Scientist: The target is a nuclear transport factor 2 family protein from Rhodospirillales, possibly one domain of it: MNTEDRLAAARRYAAYFEALSPETLPDLDRYVTKEVHFRDPFNDFIGRPLMERAFRHMFDLLDDVRFEVHDLACSDRAAYLRWSMIYRRKQGSEQCIEGMSEILLADDGRVQMHIDHWDAAGQLYERLPVLGGLLRLVRRRLQVD

The starting binder is an antibody Fv: VH: QVQLQESGAEVMKPGASVKISCKATGYTFTLFAIEWVKQRPGHGLEWIGEIFPKSRYSYYNEKFKGKATFTADTSSNTAYMQLSSLTSEDSAVYYCARENKDSDYWGQGTTLTVSS VL: DIELTQSPATLSVTPGDSVSLSCRASQSVSDNLHWYQQKSHESPRLLIKYASTLMSGIPSRFSGSGSGTDFTLSINSVETEDFGMYFCQQYNVLPTTFGGGTKLEIK

Where does it sit?

Colleague: On a largely helical surface including target Arg12, Ala15 and Arg30, with Arg110 on a strand. The structures are models, so every effect on binding is a prediction rather than a measurement. Numbering is sequential along each chain; binder residues are marked heavy or light, and the rest are the target's.

Scientist: The first trial changes heavy phenylalanine 32 to tyrosine, light asparagine 32 to glutamate and light valine 93 to phenylalanine. What happens?

Colleague: Heavy Phe32 rests against Glu23 and Thr24, while the light residues graze Arg110 and Asp108, respectively. The variant scores far below the start. It has no reliable placement, so contacts cannot explain why.

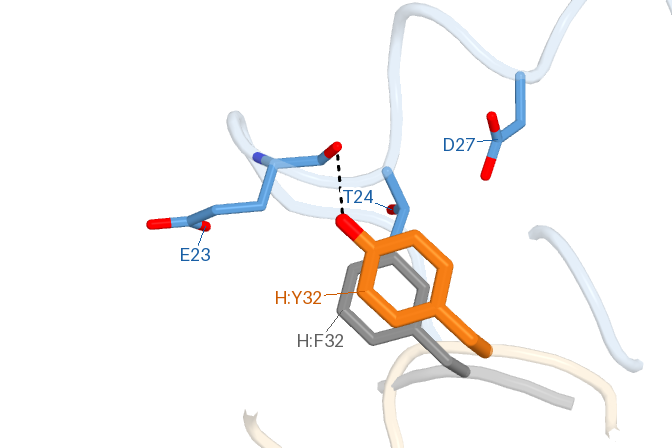
Heavy phenylalanine 32 to tyrosine, old side chain gray and new orange, with target Glu23, Thr24 and Asp27 in blue. Each close-up shows one of several predicted models, with close polar atoms joined by dashes; the text goes by what most predictions agree on, which may be fewer bonds.

Scientist: And heavy phenylalanine 52 to leucine with light tyrosine 91 to glycine?

Colleague: Heavy Phe52 nestles among Arg12, Ala15, Tyr16 and Tyr31. Light Tyr91 lies against Arg30, and its backbone hydrogen-bonds to Arg110. The calculation strongly disfavors the pair and finds no convincing pose. Removing two rings probably costs packing.

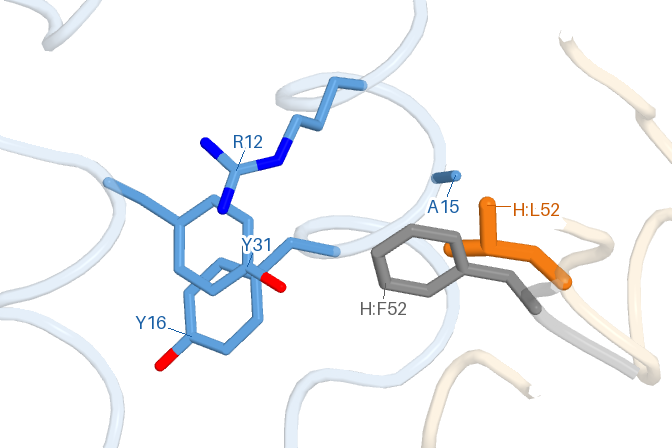
Heavy phenylalanine 52 to leucine, with target Arg12, Ala15, Tyr16 and Tyr31.

Scientist: What about heavy alanine 33 to proline with light asparagine 92 to leucine?

Colleague: Heavy Ala33 has no steady contact; light Asn92 hydrogen-bonds to Arg110 through its backbone. The predicted effect is positive, and both substitutions carry forward. Light Leu92 keeps that bond and adds packing against Asp108, while heavy Pro33 brushes Arg30 and Tyr31. Added packing or a stiffer loop could contribute.

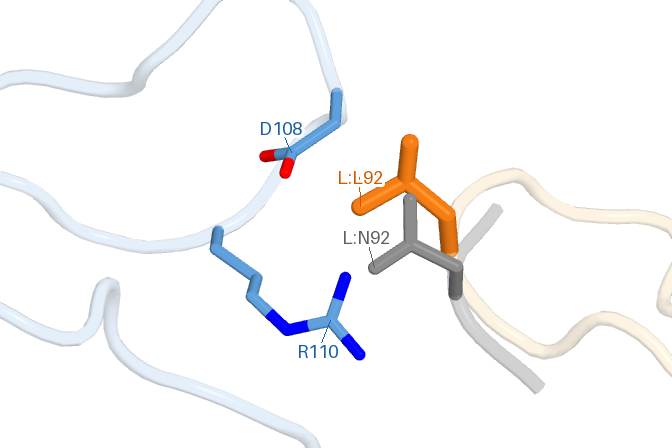
Light asparagine 92 to leucine, with target Asp108 and Arg110.

Scientist: Then heavy phenylalanine 52 to valine with light leucine 94 to glutamate?

Colleague: Both original side chains press against Arg12. This scores far below the best design so far, with no dependable pose. Valine may be too small to replace the ring, though the added charge could also matter.

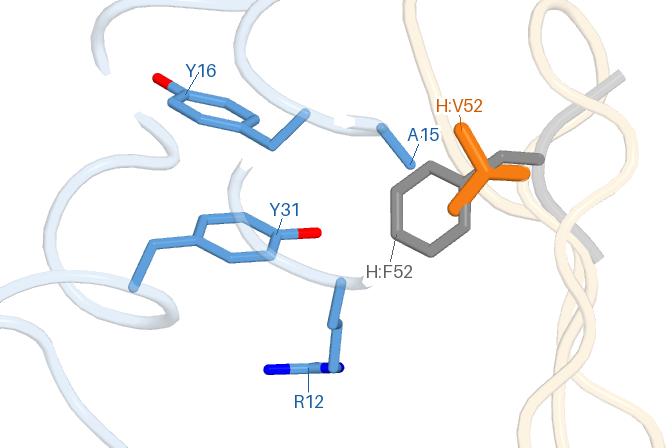
Heavy phenylalanine 52 to valine, laid onto the earlier design's pose, with target Arg12, Ala15, Tyr16 and Tyr31.

Scientist: How about heavy proline 33 to leucine, heavy phenylalanine 52 to methionine and heavy tyrosine 57 to alanine?

Colleague: The proline makes glancing contact and the phenylalanine covers the Ala15 patch. Heavy Tyr57 lies across Arg11, Arg12 and Ala15, hydrogen-bonding to Ala8's backbone. The predicted effect is strongly negative, and the placement uncertain. Losing both rings plausibly strips packing from that helix.

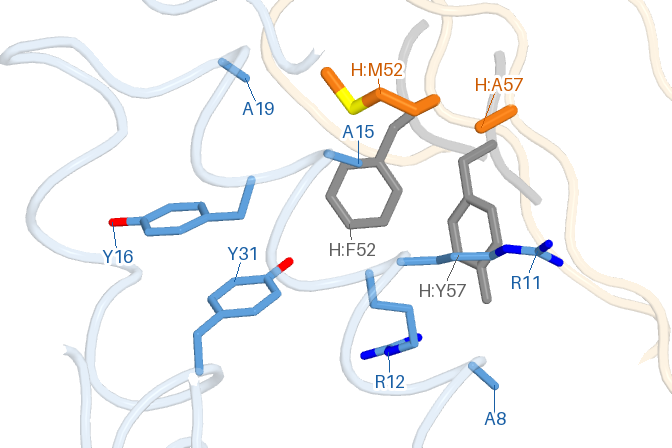
Heavy phenylalanine 52 to methionine and tyrosine 57 to alanine, with target Arg11, Arg12, Ala15 and Tyr31.

Scientist: And heavy tyrosine 57 to phenylalanine, heavy asparagine 100 to aspartate and heavy lysine 101 to arginine?

Colleague: Heavy Tyr57 makes that Ala8 bond, heavy Asn100 grazes Asp27, and heavy Lys101 leans on Pro26. The calculation favors this set, which becomes the best design so far. Heavy Arg101 keeps Pro26, adding a salt bridge to Glu52 and a backbone hydrogen bond to Asp27, which heavy Asp100 still grazes. Heavy Phe57 retains its packing without the Ala8 bond. Heavy Tyr59 gains Arg12, while light Leu92 loses Asp108. The new bridge may help, but no substitution is isolated.

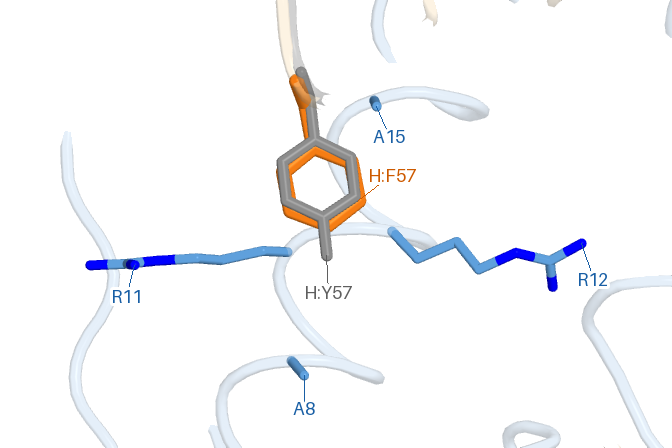
Heavy tyrosine 57 to phenylalanine, with target Ala8, Arg11, Arg12 and Ala15.

Scientist: What of heavy phenylalanine 32 to methionine with heavy glutamate 50 to aspartate?

Colleague: The ring covers Glu23 and Thr24, and the glutamate forms a salt bridge with Arg12. The pair scores far below the best design so far and cannot be placed reliably. Aspartate may fall short of Arg12, or methionine may fit less snugly.

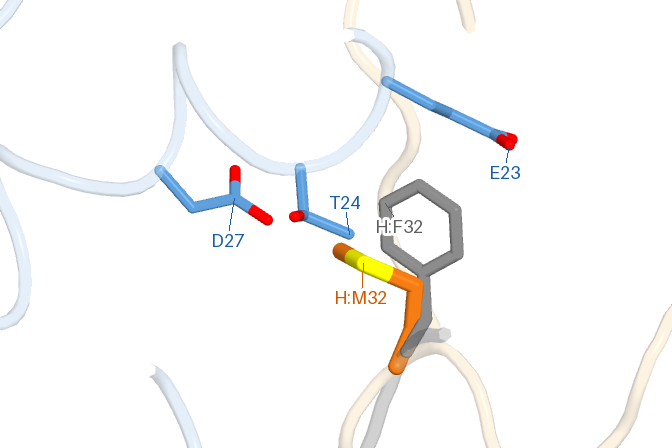
Heavy phenylalanine 32 to methionine, with target Glu23, Thr24 and Asp27.

Scientist: Next, heavy phenylalanine 52 to methionine, heavy lysine 54 to leucine and light tyrosine 50 to valine?

Colleague: Heavy Phe52 occupies the Ala15 patch, heavy Lys54 hydrogen-bonds to Glu18's backbone, and light Tyr50 to Asp29. These substitutions are strongly disfavored by the calculation. Heavy Met52 touches only Ala15 and Ala19, heavy Leu54 packs without the hydrogen bond, and light Val50 has no steady contact. Arg30 also swaps a salt bridge from heavy Glu99 to heavy Glu50, suggesting a shifted interface.

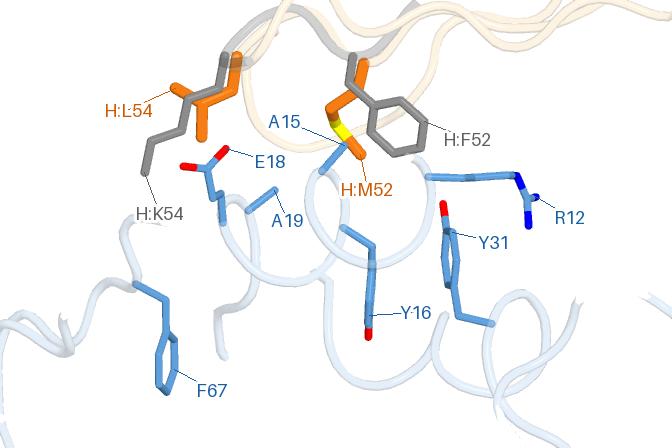
Heavy phenylalanine 52 to methionine and lysine 54 to leucine, with target Ala15, Glu18, Ala19 and Tyr31.

Scientist: And heavy serine 55 to alanine with light serine 30 to glutamate?

Colleague: Heavy Ser55 sits against Ala15; light Ser30 skims Lys34. The predicted effect is about neutral, so neither is kept. Heavy Ala55 still meets Ala15. Light Glu30 forms a salt bridge with Arg110, but the backbones of light 91 and 92 lose their bonds to it, perhaps an even trade.

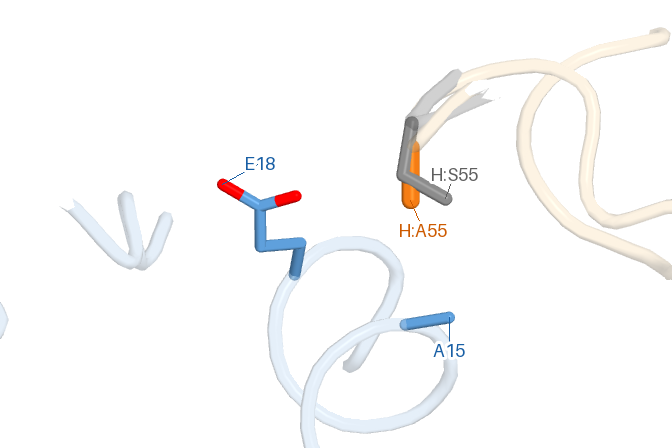
Heavy serine 55 to alanine, with target Ala15 and Glu18.

Scientist: What if light serine 30 to glutamate accompanies heavy serine 103 to aspartate?

Colleague: The light serine skims Lys34, and the heavy one has no stable contact. This scores about level and is set aside. Heavy Asp103 finds no partner, and Arg110 again exchanges two hydrogen bonds for a salt bridge.

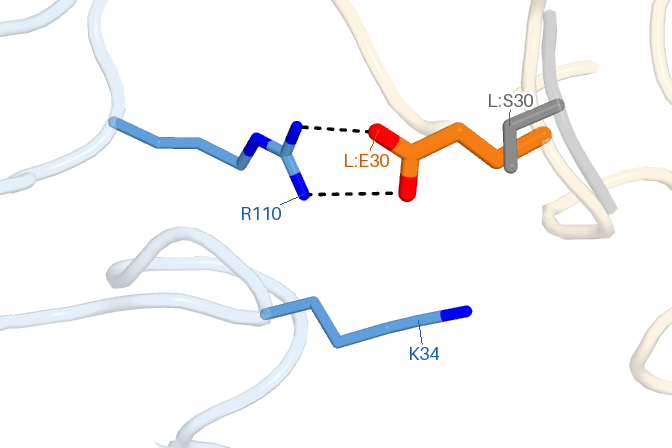
Light serine 30 to glutamate, with target Lys34 and Arg110.

Scientist: And light serine 30 to glutamate with light tyrosine 91 to arginine?

Colleague: The serine skims Lys34; the tyrosine now hydrogen-bonds to both Arg30 and Arg110. The calculation has no real preference, so nothing carries forward. Light Glu30 bridges to Arg110, while light Arg91 puts positive charge beside Arg30, which loses its bridge to heavy Glu35. The contacts don't readily explain this tolerance.

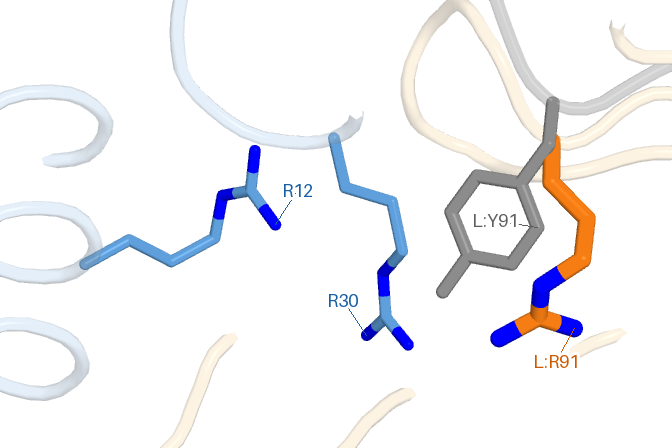
Light tyrosine 91 to arginine, with target Arg12 and Arg30.

Scientist: Suppose those two substitutions come with light asparagine 32 to serine?

Colleague: Light Asn32 only brushes Arg110. Again the variant scores about level and is not kept. Light Ser32 has no lasting contact, and the same salt bridges form and break, so the asparagine seems to contribute little here.

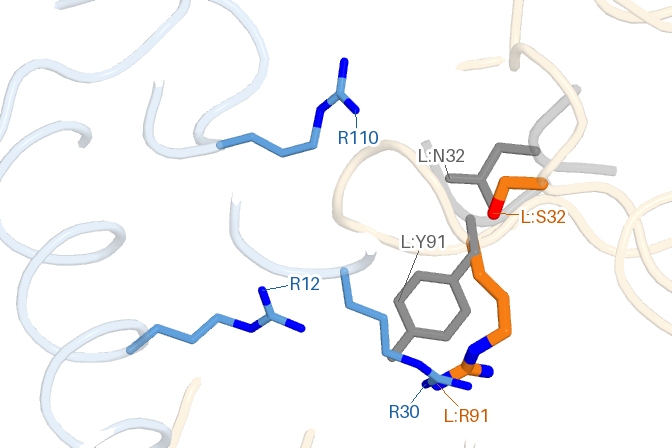
Light tyrosine 91 to arginine and asparagine 32 to serine, with target Arg12, Arg30 and Arg110.

Scientist: How about heavy phenylalanine 52 to tyrosine, heavy glutamate 99 to isoleucine and light serine 30 to glutamate?

Colleague: The ring fills the Ala15 patch, heavy Glu99 bridges to Arg30, and the serine skims Lys34. The predicted effect is roughly nil, leaving the best design so far unchanged. Heavy Tyr52 keeps most of the packing and hydrogen-bonds to Tyr31. Heavy Ile99 holds Arg30 through its backbone, and light Glu30 merely grazes Arg110. Keeping a ring may be what distinguishes this from the other heavy 52 variants.

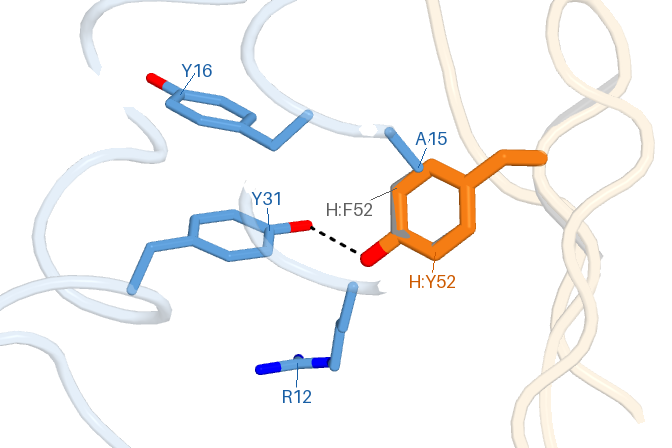
Heavy phenylalanine 52 to tyrosine, with target Arg12, Ala15, Tyr16 and Tyr31.

Scientist: Then light serine 30 to alanine with light leucine 92 to isoleucine?

Colleague: The serine skims Lys34, and the leucine's backbone bonds to Arg110. The pair scores about the same and is not adopted. Light Ala30 has no steady contact; light Ile92 keeps the bond, which presumably depends little on the side chain.

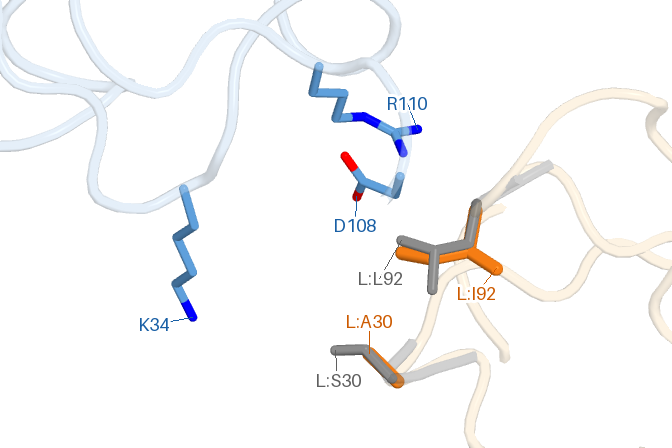
Light leucine 92 to isoleucine and serine 30 to alanine, with target Lys34, Asp108 and Arg110.

Scientist: And heavy serine 55 to proline, light tyrosine 91 to arginine and light leucine 94 to serine?

Colleague: The originals lie against Ala15, Arg30 and Arg12, respectively. The calculation strongly disfavors this trial, yielding no trustworthy pose. Since light Arg91 is tolerated in other combinations, a loop distorted by proline or lost leucine packing seems the likelier cause.

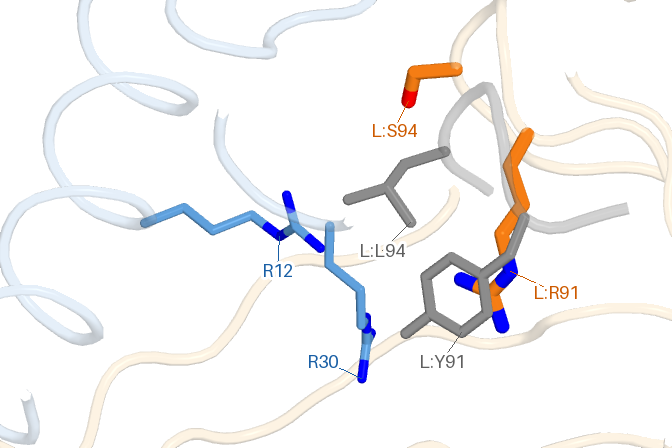
Light tyrosine 91 to arginine and leucine 94 to serine, with target Arg12 and Arg30.

Scientist: What about heavy phenylalanine 57 to methionine, heavy aspartate 100 to asparagine and light tyrosine 50 to leucine?

Colleague: Heavy Phe57 spans Arg11, Arg12 and Ala15, heavy Asp100 grazes Asp27, and light Tyr50 holds Asp29. The predicted effect is strongly negative. Heavy Met57 keeps the same partners and heavy Asn100 makes only faint contacts, while light Leu50 scarcely reaches Asp29. Losing that hydrogen bond and packing is a plausible cause.

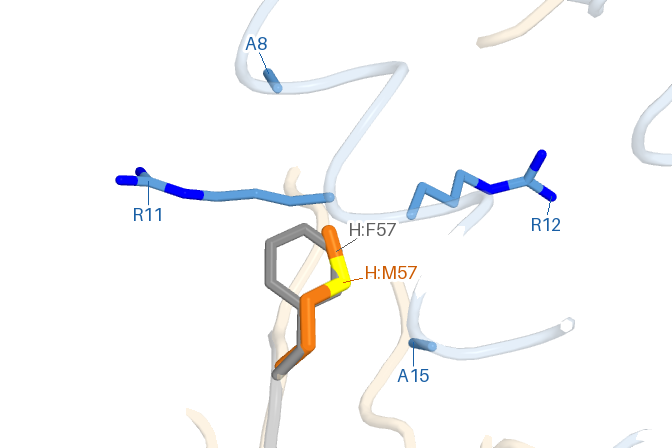
Heavy phenylalanine 57 to methionine, with target Ala8, Arg11, Arg12 and Ala15.

Scientist: Which design is best overall?

Colleague: The one with heavy Pro33, Phe57, Asp100 and Arg101, plus light Leu92. It scores far above the start, with a confidently predicted interface: VH: QVQLQESGAEVMKPGASVKISCKATGYTFTLFPIEWVKQRPGHGLEWIGEIFPKSRFSYYNEKFKGKATFTADTSSNTAYMQLSSLTSEDSAVYYCAREDRDSDYWGQGTTLTVSS VL: DIELTQSPATLSVTPGDSVSLSCRASQSVSDNLHWYQQKSHESPRLLIKYASTLMSGIPSRFSGSGSGTDFTLSINSVETEDFGMYFCQQYLVLPTTFGGGTKLEIK

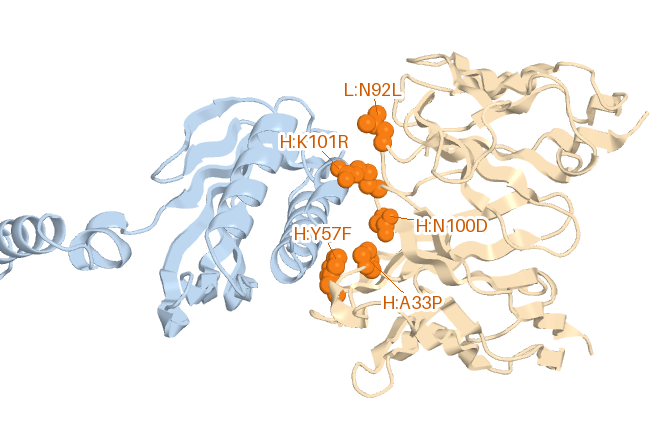
The whole final complex, target pale blue and binder pale orange, with side chains that differ from the start as orange spheres.

Scientist: So what does this target want from a binder?

Colleague: The predictions favor aromatic rings at heavy 52 and 57 over Arg12 and Ala15, phenylalanine at heavy 32, and tyrosine at light 50 for Asp29. They favor flanking Arg12 with heavy Glu50 and light Leu94. Arg30 pairs with heavy Glu35 and Glu99, though some variants lose one bridge without penalty. The predicted gains come in groups: heavy Pro33 with light Leu92, and heavy Arg101, reaching Glu52, with heavy Phe57 and Asp100.

Light 92 meets Arg110 through its backbone and accepts isoleucine, while glutamate at light 30 brings no evident net gain. The calculation disfavors combinations that remove the ring at heavy 52 or light 50, shorten heavy Glu50, or make light 94 polar, although each of these is seen only alongside other substitutions.